The target is a Spy/CpxP family protein refolding chaperone from Thermonema.

Target sequence: MNRFWNACTLACALYLLQGVGCLQPATAQGQTGGRWQQIVEARKEFIKSRIRLKAEQEERFWKDYEEYMRARQQLLVERRRLRPEAVSRTATDAELYAFIEQHTALKKKEIELEELYYRRFKSYLTAAQLFELYKTEEDFMRWLLQELRERRR

Starting binder sequence: QDEADDLFDLFELFMYIVGIHEDGGDDDEAREALQFFIELAQEILETSDNPEIREFVQDMMKAVAEALS

Predicted starting complex, target first:
Amino acid sequence: MNRFWNACTLACALYLLQGVGCLQPATAQGQTGGRWQQIVEARKEFIKSRIRLKAEQEERFWKDYEEYMRARQQLLVERRRLRPEAVSRTATDAELYAFIEQHTALKKKEIELEELYYRRFKSYLTAAQLFELYKTEEDFMRWLLQELRERRR
Amino acid sequence: QDEADDLFDLFELFMYIVGIHEDGGDDDEAREALQFFIELAQEILETSDNPEIREFVQDMMKAVAEALS
Repeated sequence: MNRFWNACTLACALYLLQGVGCLQPATAQGQTGGRWQQIVEARKEFIKSRIRLKAEQEERFWKDYEEYMRARQQLLVERRRLRPEAVSRTATDAELYAFIEQHTALKKKEIELEELYYRRFKSYLTAAQLFELYKTEEDFMRWLLQELRERRR
Repeated sequence: QDEADDLFDLFELFMYIVGIHEDGGDDDEAREALQFFIELAQEILETSDNPEIREFVQDMMKAVAEALS
């Protein structure tokens, strides 16, 4: 299979700007910045509707939540970098051990991040609020897919 | 199950890219995240016949292009 990685990067940028025909590109292009802002706002609205923050909790919660999401997303990038498929076929034994150890260390970082923010949220959220936040992580993708379908009707 | 995990990762990469762009952040970080985003989107489109999933992925790709323009 021919890999078009470098060409795909440029082609994907051009492809994204041109649209392909499944959507109305002129309509989407007429709302510069609106689509991704709508998606970002939808996540915030979804969380707001579920957790029922008190006014005195809001500023601190959004700061902590955004920091948590950014840190979790950075670990996701690290996980993508540590794919087994990225390991050289000529890797030495030492390189293979280092990959395994880095992968294990990443799992530890993910758990530690989750524990850190659990304790931080617990310090000012009620148990009910914290449980709703936990459920929100599982529910958002299903909700988002449903909302995007309904908005296109 | 693997599709759901892939879609979640795709959305999280999208949020990361947009967050870096809004913060005026590191070009190298944004570029690497964009590379992984495109890779994952292509993998999903190569393996999924579900039109709802394909439309979601195409919408996310379009949203990234708009955010970076």

All structures and binding outcomes here are computed predictions, not measurements.

## Candidate 1

What is the likely effect of M15→L, in the binder's first helix?

Prediction: No real change in binding. M15 rests against target V40, while leucine leans on target R43 instead. The binder shifts, and its F14 leaves target I39. One hydrophobic side chain seems to serve about as well as the other, and the starting design remains the parent sequence.

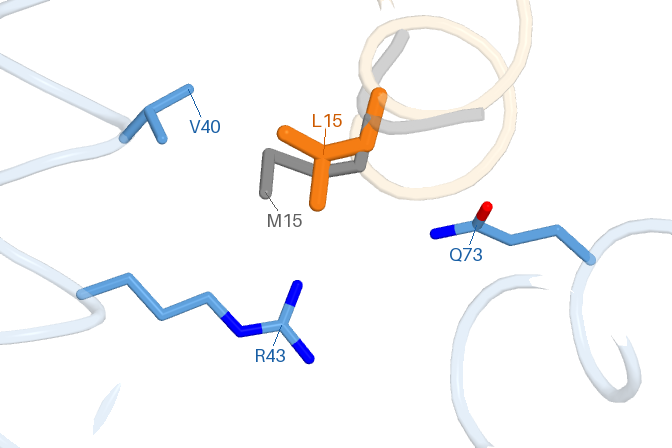
M15→L beside target V40, R43 and Q73, with the old side chain gray, the new one orange and target residues blue. In every panel, a dashed line is a polar contact in that particular model; the description keeps to bonds found in a majority of the models.

## Candidate 2

Does the binder with L7→V, E52→D and A63→E bind more tightly than the parent sequence?

Prediction: No, binding is far weaker. In helix 1, valine gives up L7's contact with target L145. In helix 3, D52 gains a salt bridge to target R149, but position 63 moves from target W36 to R35. Binder E22 also loses W36, and Y16 and G19 lose target R70. Putting a charge where alanine meets the tryptophan ring may be costly, though this candidate cannot isolate that effect.

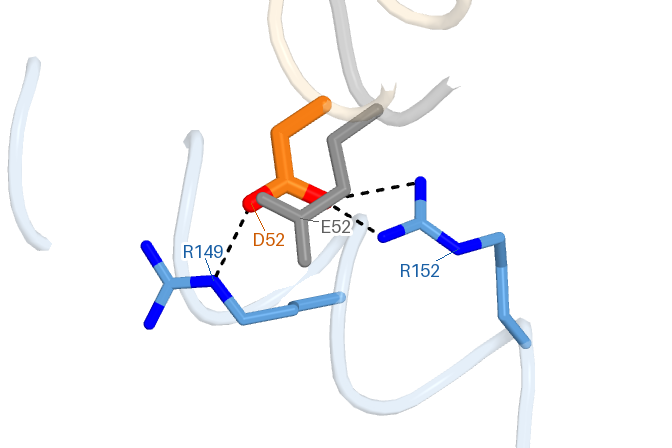
E52→D with target R149 and R152.

## Candidate 3

Do F11→Q, E66→Q and A67→D loosen the binder's hold on the target?

Prediction: Yes, the hold is reduced. F11, in helix 1, nestles among target I39, R43, F140 and M141, whereas glutamine only grazes T9 and R43. In helix 3, position 66 has little contact either way, and D67 adds a hydrogen bond to target W36. Taking an aromatic ring out of a largely hydrophobic patch is the likeliest cause.

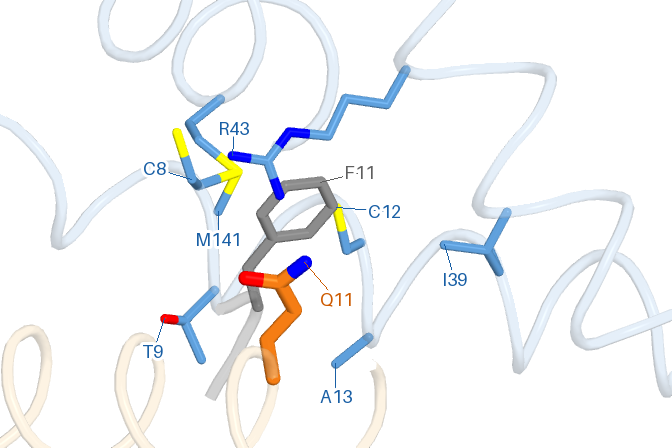
F11→Q with target residues including I39, R43 and M141.

## Candidate 4

For binding, is the combination of A4→L, F8→S and F36→A an upgrade or a downgrade?

Prediction: An upgrade. Near the start of helix 1, A4 has no lasting contact, but leucine reaches target E138, M141 and R142. S8 merely brushes M141, which F8 lay against. In helix 2, A36 keeps target R80 but gives up V77 and R81.

The new leucine packing may more than repay the lost rings, or the smaller side chains may let the binder settle into its shifted position. No single change can take the credit, and all three enter the parent sequence.

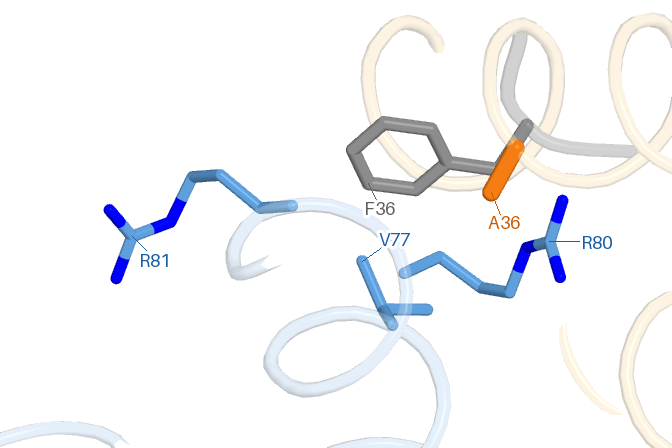
F36→A with target V77, R80 and R81.

## Candidate 5

What is D23→E likely to do?

Prediction: Binding stays about the same. Either acid at this helix 1 position forms a salt bridge with target R70, so the extra length appears to add nothing. Binder D9 loses its bridge to target R79 without evident cost. The parent sequence keeps D23.

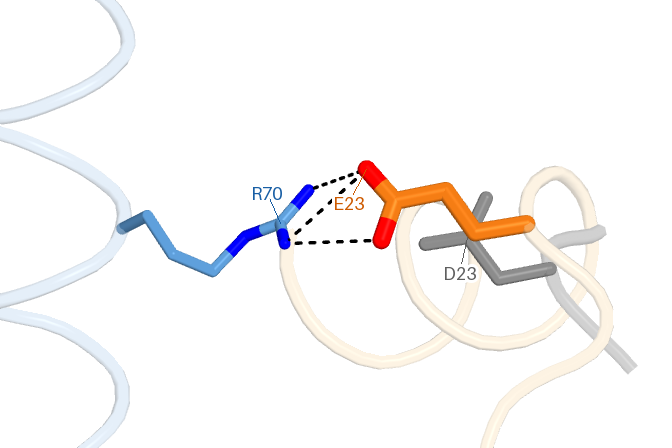
D23→E with target R70.

## Candidate 6

Does the L7→A variant bind more tightly than the parent sequence?

Prediction: Yes, it binds more tightly. The local contacts do not explain this, since L7 lies against target L145 and alanine only skims M141. Elsewhere, binder M60 gains target I39, L4 leaves target E138, and E12 is no longer close to the like charge of target E137. Alanine favors helices and may allow a subtly better fit. Valine also shortens this side chain, but its effect in candidate 2 is obscured by the other changes. A7 joins the parent sequence.

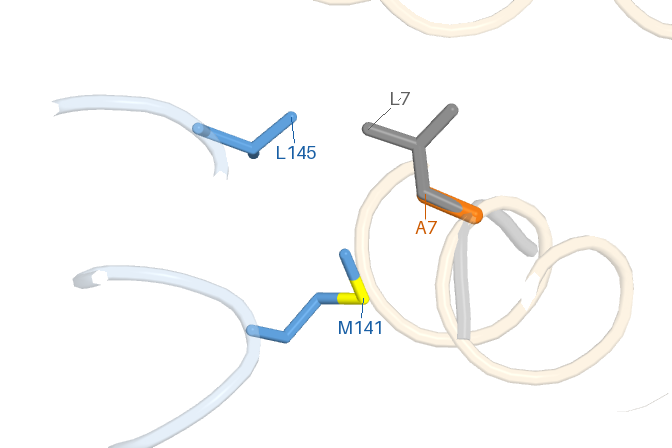
L7→A with target M141 and L145.

## Candidate 7

Is the binder's hold reduced by F14→N, D27→P and E39→S?

Prediction: No, the hold is essentially unaffected. F14, in helix 1, covers target W36, I39 and V40, while asparagine keeps only W36. As the binder shifts, its F11 and M15 also meet W36, perhaps compensating. In helix 2, position 27 stays clear of the target, and S39 replaces a salt bridge to target R83 with hydrogen bonds to R80 and R83. None of these changes is kept.

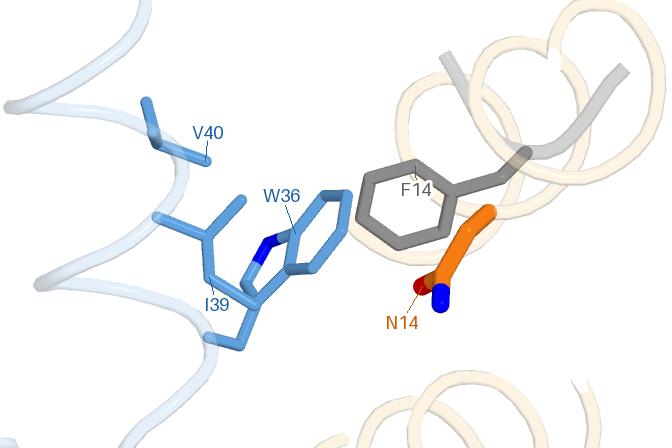
F14→N with target W36, I39 and V40.

## Candidate 8

Do S8→F, E12→Q and A33→I amount to an upgrade or a downgrade?

Prediction: A large downgrade in binding. In helix 1, Q12 retains the hydrogen bond to target Q73 but, being neutral, loses E12's salt bridge to target R43. The restored F8 presses on target E137 and M141, while position 33 in helix 2 hardly reaches target V77 in either form. The lost charge pair is a plausible cause, although the ring at position 8 may also help push the binder out of place.

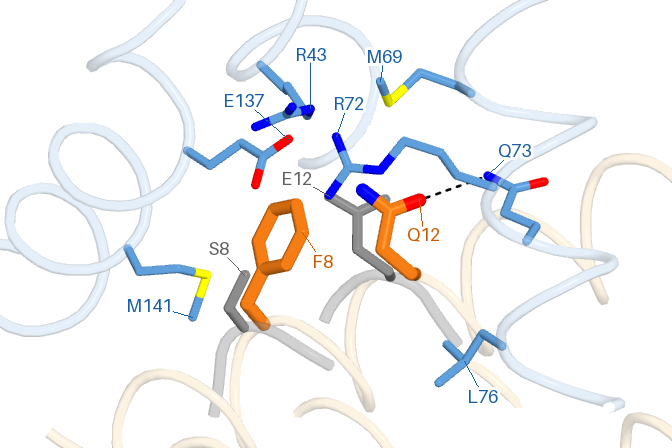
E12→Q and S8→F with target residues including R43, Q73, E137 and M141.

## Candidate 9

What is the likely effect of Y16→Q, I38→V and E43→D?

Prediction: A loss in binding. The broad ring of Y16, in helix 1, spans target R70, Q73, Q74 and V77, but glutamine holds only Q73. In helix 2, position 38 makes no lasting contact, and D43 preserves the salt bridges to target R80 and R83. That leaves the missing tyrosine as the main suspect.

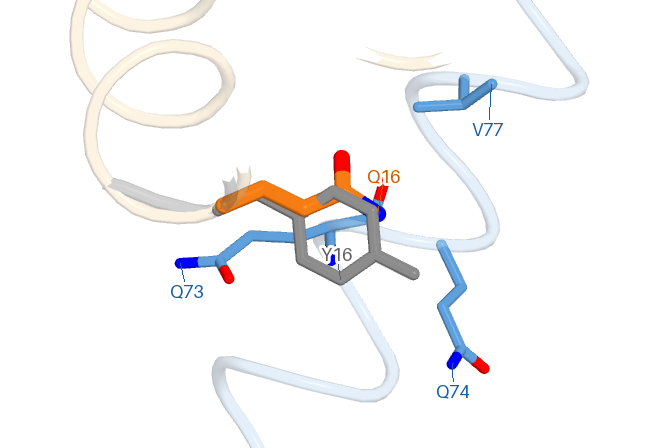
Y16→Q with target Q73, Q74 and V77, the old binder overlaid on the new pose.

## Candidate 10

Does E52→D on its own give tighter binding than the parent sequence?

Prediction: No, binding is essentially unchanged. The shorter acid in helix 3 keeps the salt bridge to target R149 and adds one to R152, but leaves L145. The trade appears even, and E52 stays. This also suggests that the other changes drove the loss in candidate 2, although the parent sequence differed then.

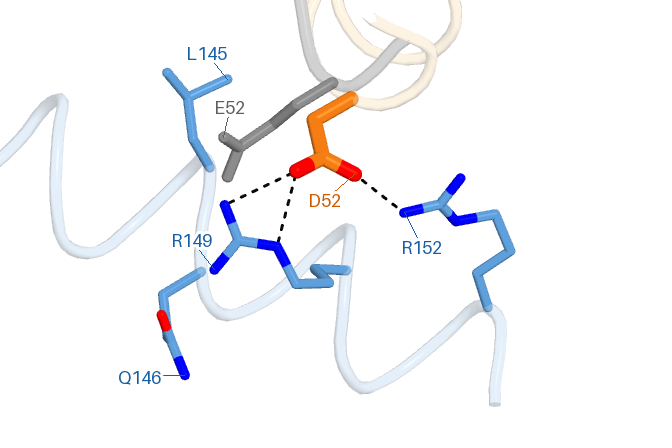
E52→D with target L145, Q146, R149 and R152.

## Candidate 11

Do Y16→H, V18→L and E39→D weaken the hold on the target?

Prediction: Yes, the hold is weaker. Histidine keeps target Q73 and Q74 but misses R70 and V77. Further along helix 1, leucine meets target W36 just as valine does. D39 loses the salt bridge to target R83, and binder E32 loses its own to R81. Reduced ring coverage at position 16 probably contributes, perhaps along with these lost charge pairs.

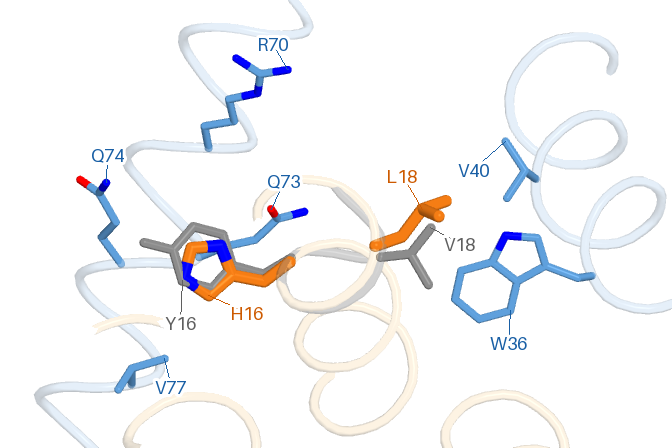
Y16→H and V18→L with target W36, V40, R70, Q73, Q74 and V77.

## Candidate 12

Is the variant with F14→M, L40→E and A67→K an upgrade or a downgrade?

Prediction: A downgrade in binding. Methionine only grazes target I39, giving up F14's packing on W36, I39 and V40. In helix 2, E40 adds a salt bridge to target R80, and in helix 3, K67 still touches target W36. Because candidate 7 tolerates losing F14, the missing ring may not be the whole story. Lysine could also be unwelcome on so arginine-rich a target.

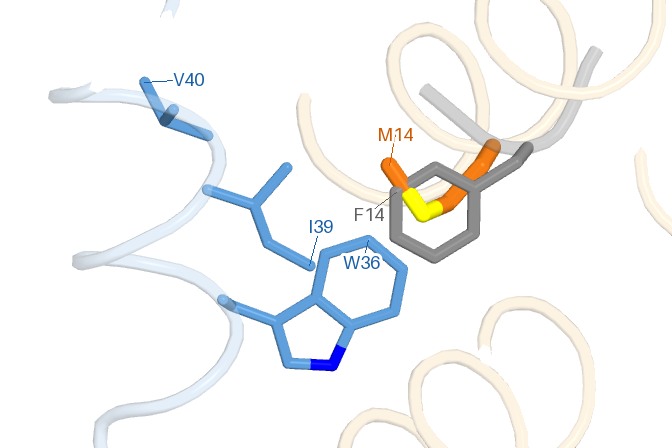
F14→M with target W36, I39 and V40.

## Candidate 13

What is E39→S likely to do by itself?

Prediction: It makes no real difference to binding. Serine swaps the salt bridge to target R83 for a hydrogen bond to R80. That bridge seems dispensable, possibly because binder E43 also pairs with R83 in the parent sequence. E39 is retained.

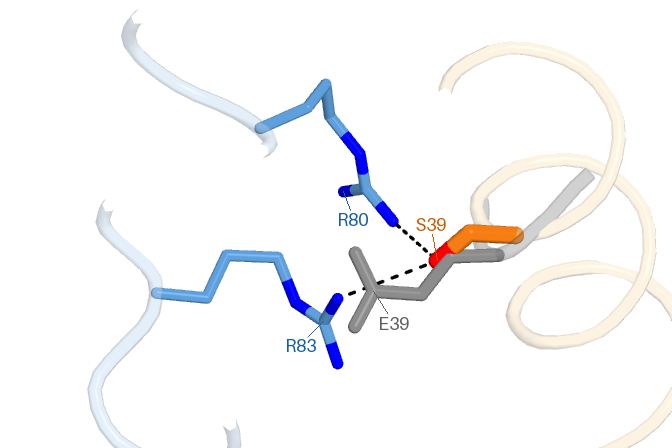
E39→S with target R80 and R83.

## Candidate 14

With L34→A, Q35→E and E55→N, does the binder bind more tightly than the parent sequence?

Prediction: No, binding is about the same. In helix 2, position 34 has no lasting target contact, and E35 drops Q35's contact with target F4. In helix 3, N55 stays against target R152, with a backbone hydrogen bond replacing the salt bridge. These contacts appear expendable or replaceable, and the parent sequence stands.

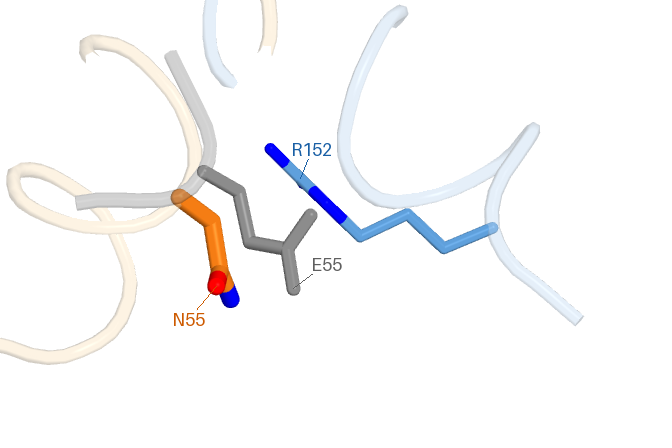
E55→N with target R152.

## Candidate 15

Do E12→S, E32→A and Q35→E reduce how well the binder holds on?

Prediction: Yes, the hold is greatly reduced. Serine loses both of E12's links, to target R43 and Q73. In helix 2, A32 abandons target V77 and the salt bridge to R81. The binder shifts, pulling its F14 off target I39 and V40 and its Y16 off R70. Since Q35→E is tolerated in candidate 14, the removed acids are the likelier culprits, and the loss of E12 echoes candidate 8.

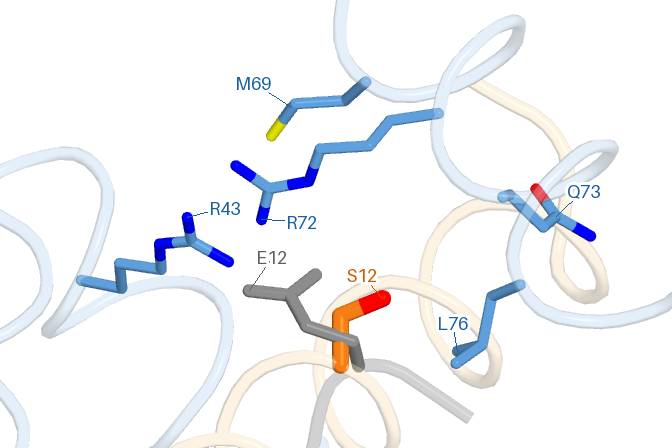
E12→S with target R43, M69, R72, Q73 and L76.

## Candidate 16

Are L13→V, Y16→H and E52→D together an upgrade or a downgrade?

Prediction: A downgrade in binding. In helix 1, V13 keeps target L76 and adds V77, while H16 reaches target Q73, Q74 and V77 but again misses R70. D52 pairs with target R149 and R152, as it does harmlessly alone. The loss of tyrosine fits the earlier results at position 16, though valine's lower helix propensity may contribute.

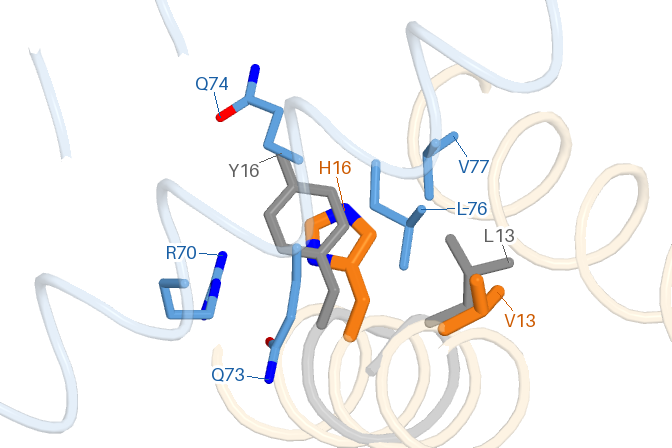
Y16→H and L13→V with target R70, Q73, Q74, L76 and V77.

## Candidate 17

What is the likely effect of V18→Y, E55→W and F56→L?

Prediction: A loss in binding. Y18 keeps target W36, adds V40 and forms a hydrogen bond to Q37. In helix 3, W55 lies on target R152 without a salt bridge, and L56 keeps target L144, L145 and L148 but loses M141. Candidate 14 tolerates losing that bridge, so the smaller residue at 56 or the added bulk at 18 and 55 may be responsible.

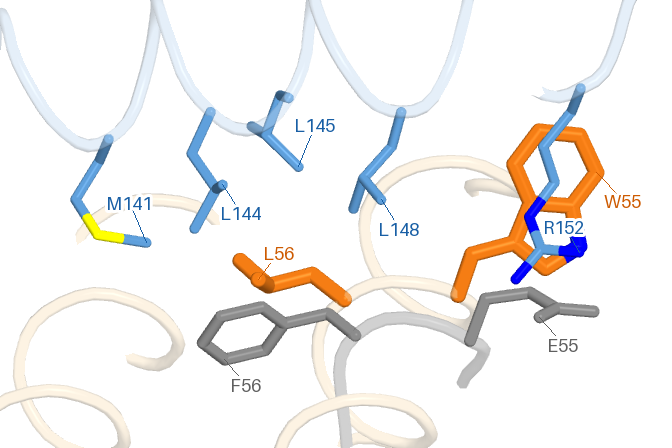
F56→L and E55→W with target M141, L144, L145, L148 and R152.

## What this target wants

The best design is candidate 6, which carries A4→L, L7→A, F8→S and F36→A. It is predicted to bind far better than the starting design, with a confidently modelled interface.

Final binder sequence: QDELDDASDLFELFMYIVGIHEDGGDDDEAREALQAFIELAQEILETSDNPEIREFVQDMMKAVAEALS

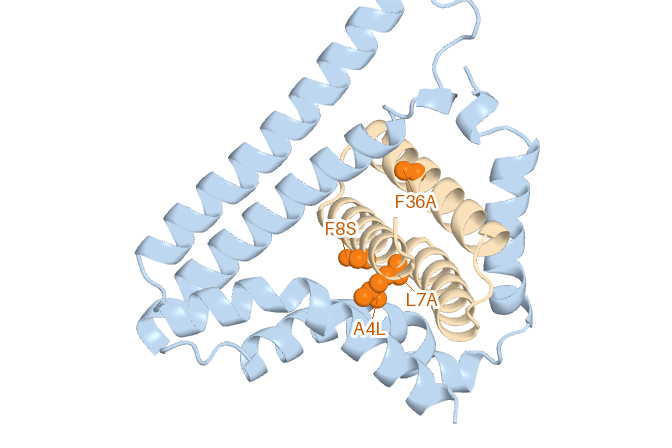
The final complex, with the target pale blue, the binder pale orange and side chains that differ from the start as orange spheres.

The predictions favor a binder whose first helix carries much of the interface: phenylalanine at 11 among target I39, F140 and M141, glutamate at 12 pairing with target R43, and tyrosine at 16 lying across target R70, Q73, Q74 and V77. In helix 3, F56 covers the hydrophobic stretch from target M141 to L148, while small alanines at 63 and 67 sit against target W36. These preferences are inferred from candidates with several changes at once.

More contact is not always favored. Alanine at 7 is the only change predicted to help on its own, and leucine at 4 is favored together with small residues at 8 and 36. Binder acids suit the target's many arginines, with either length tolerated at 23 and 52, and neutral polar residues accepted at 39 and 55.

The predictions argue against removing the charge at binder position 12, replacing the aromatic residues at 11 and 16 or, less certainly, shrinking 56 and placing charges at 63 and 67.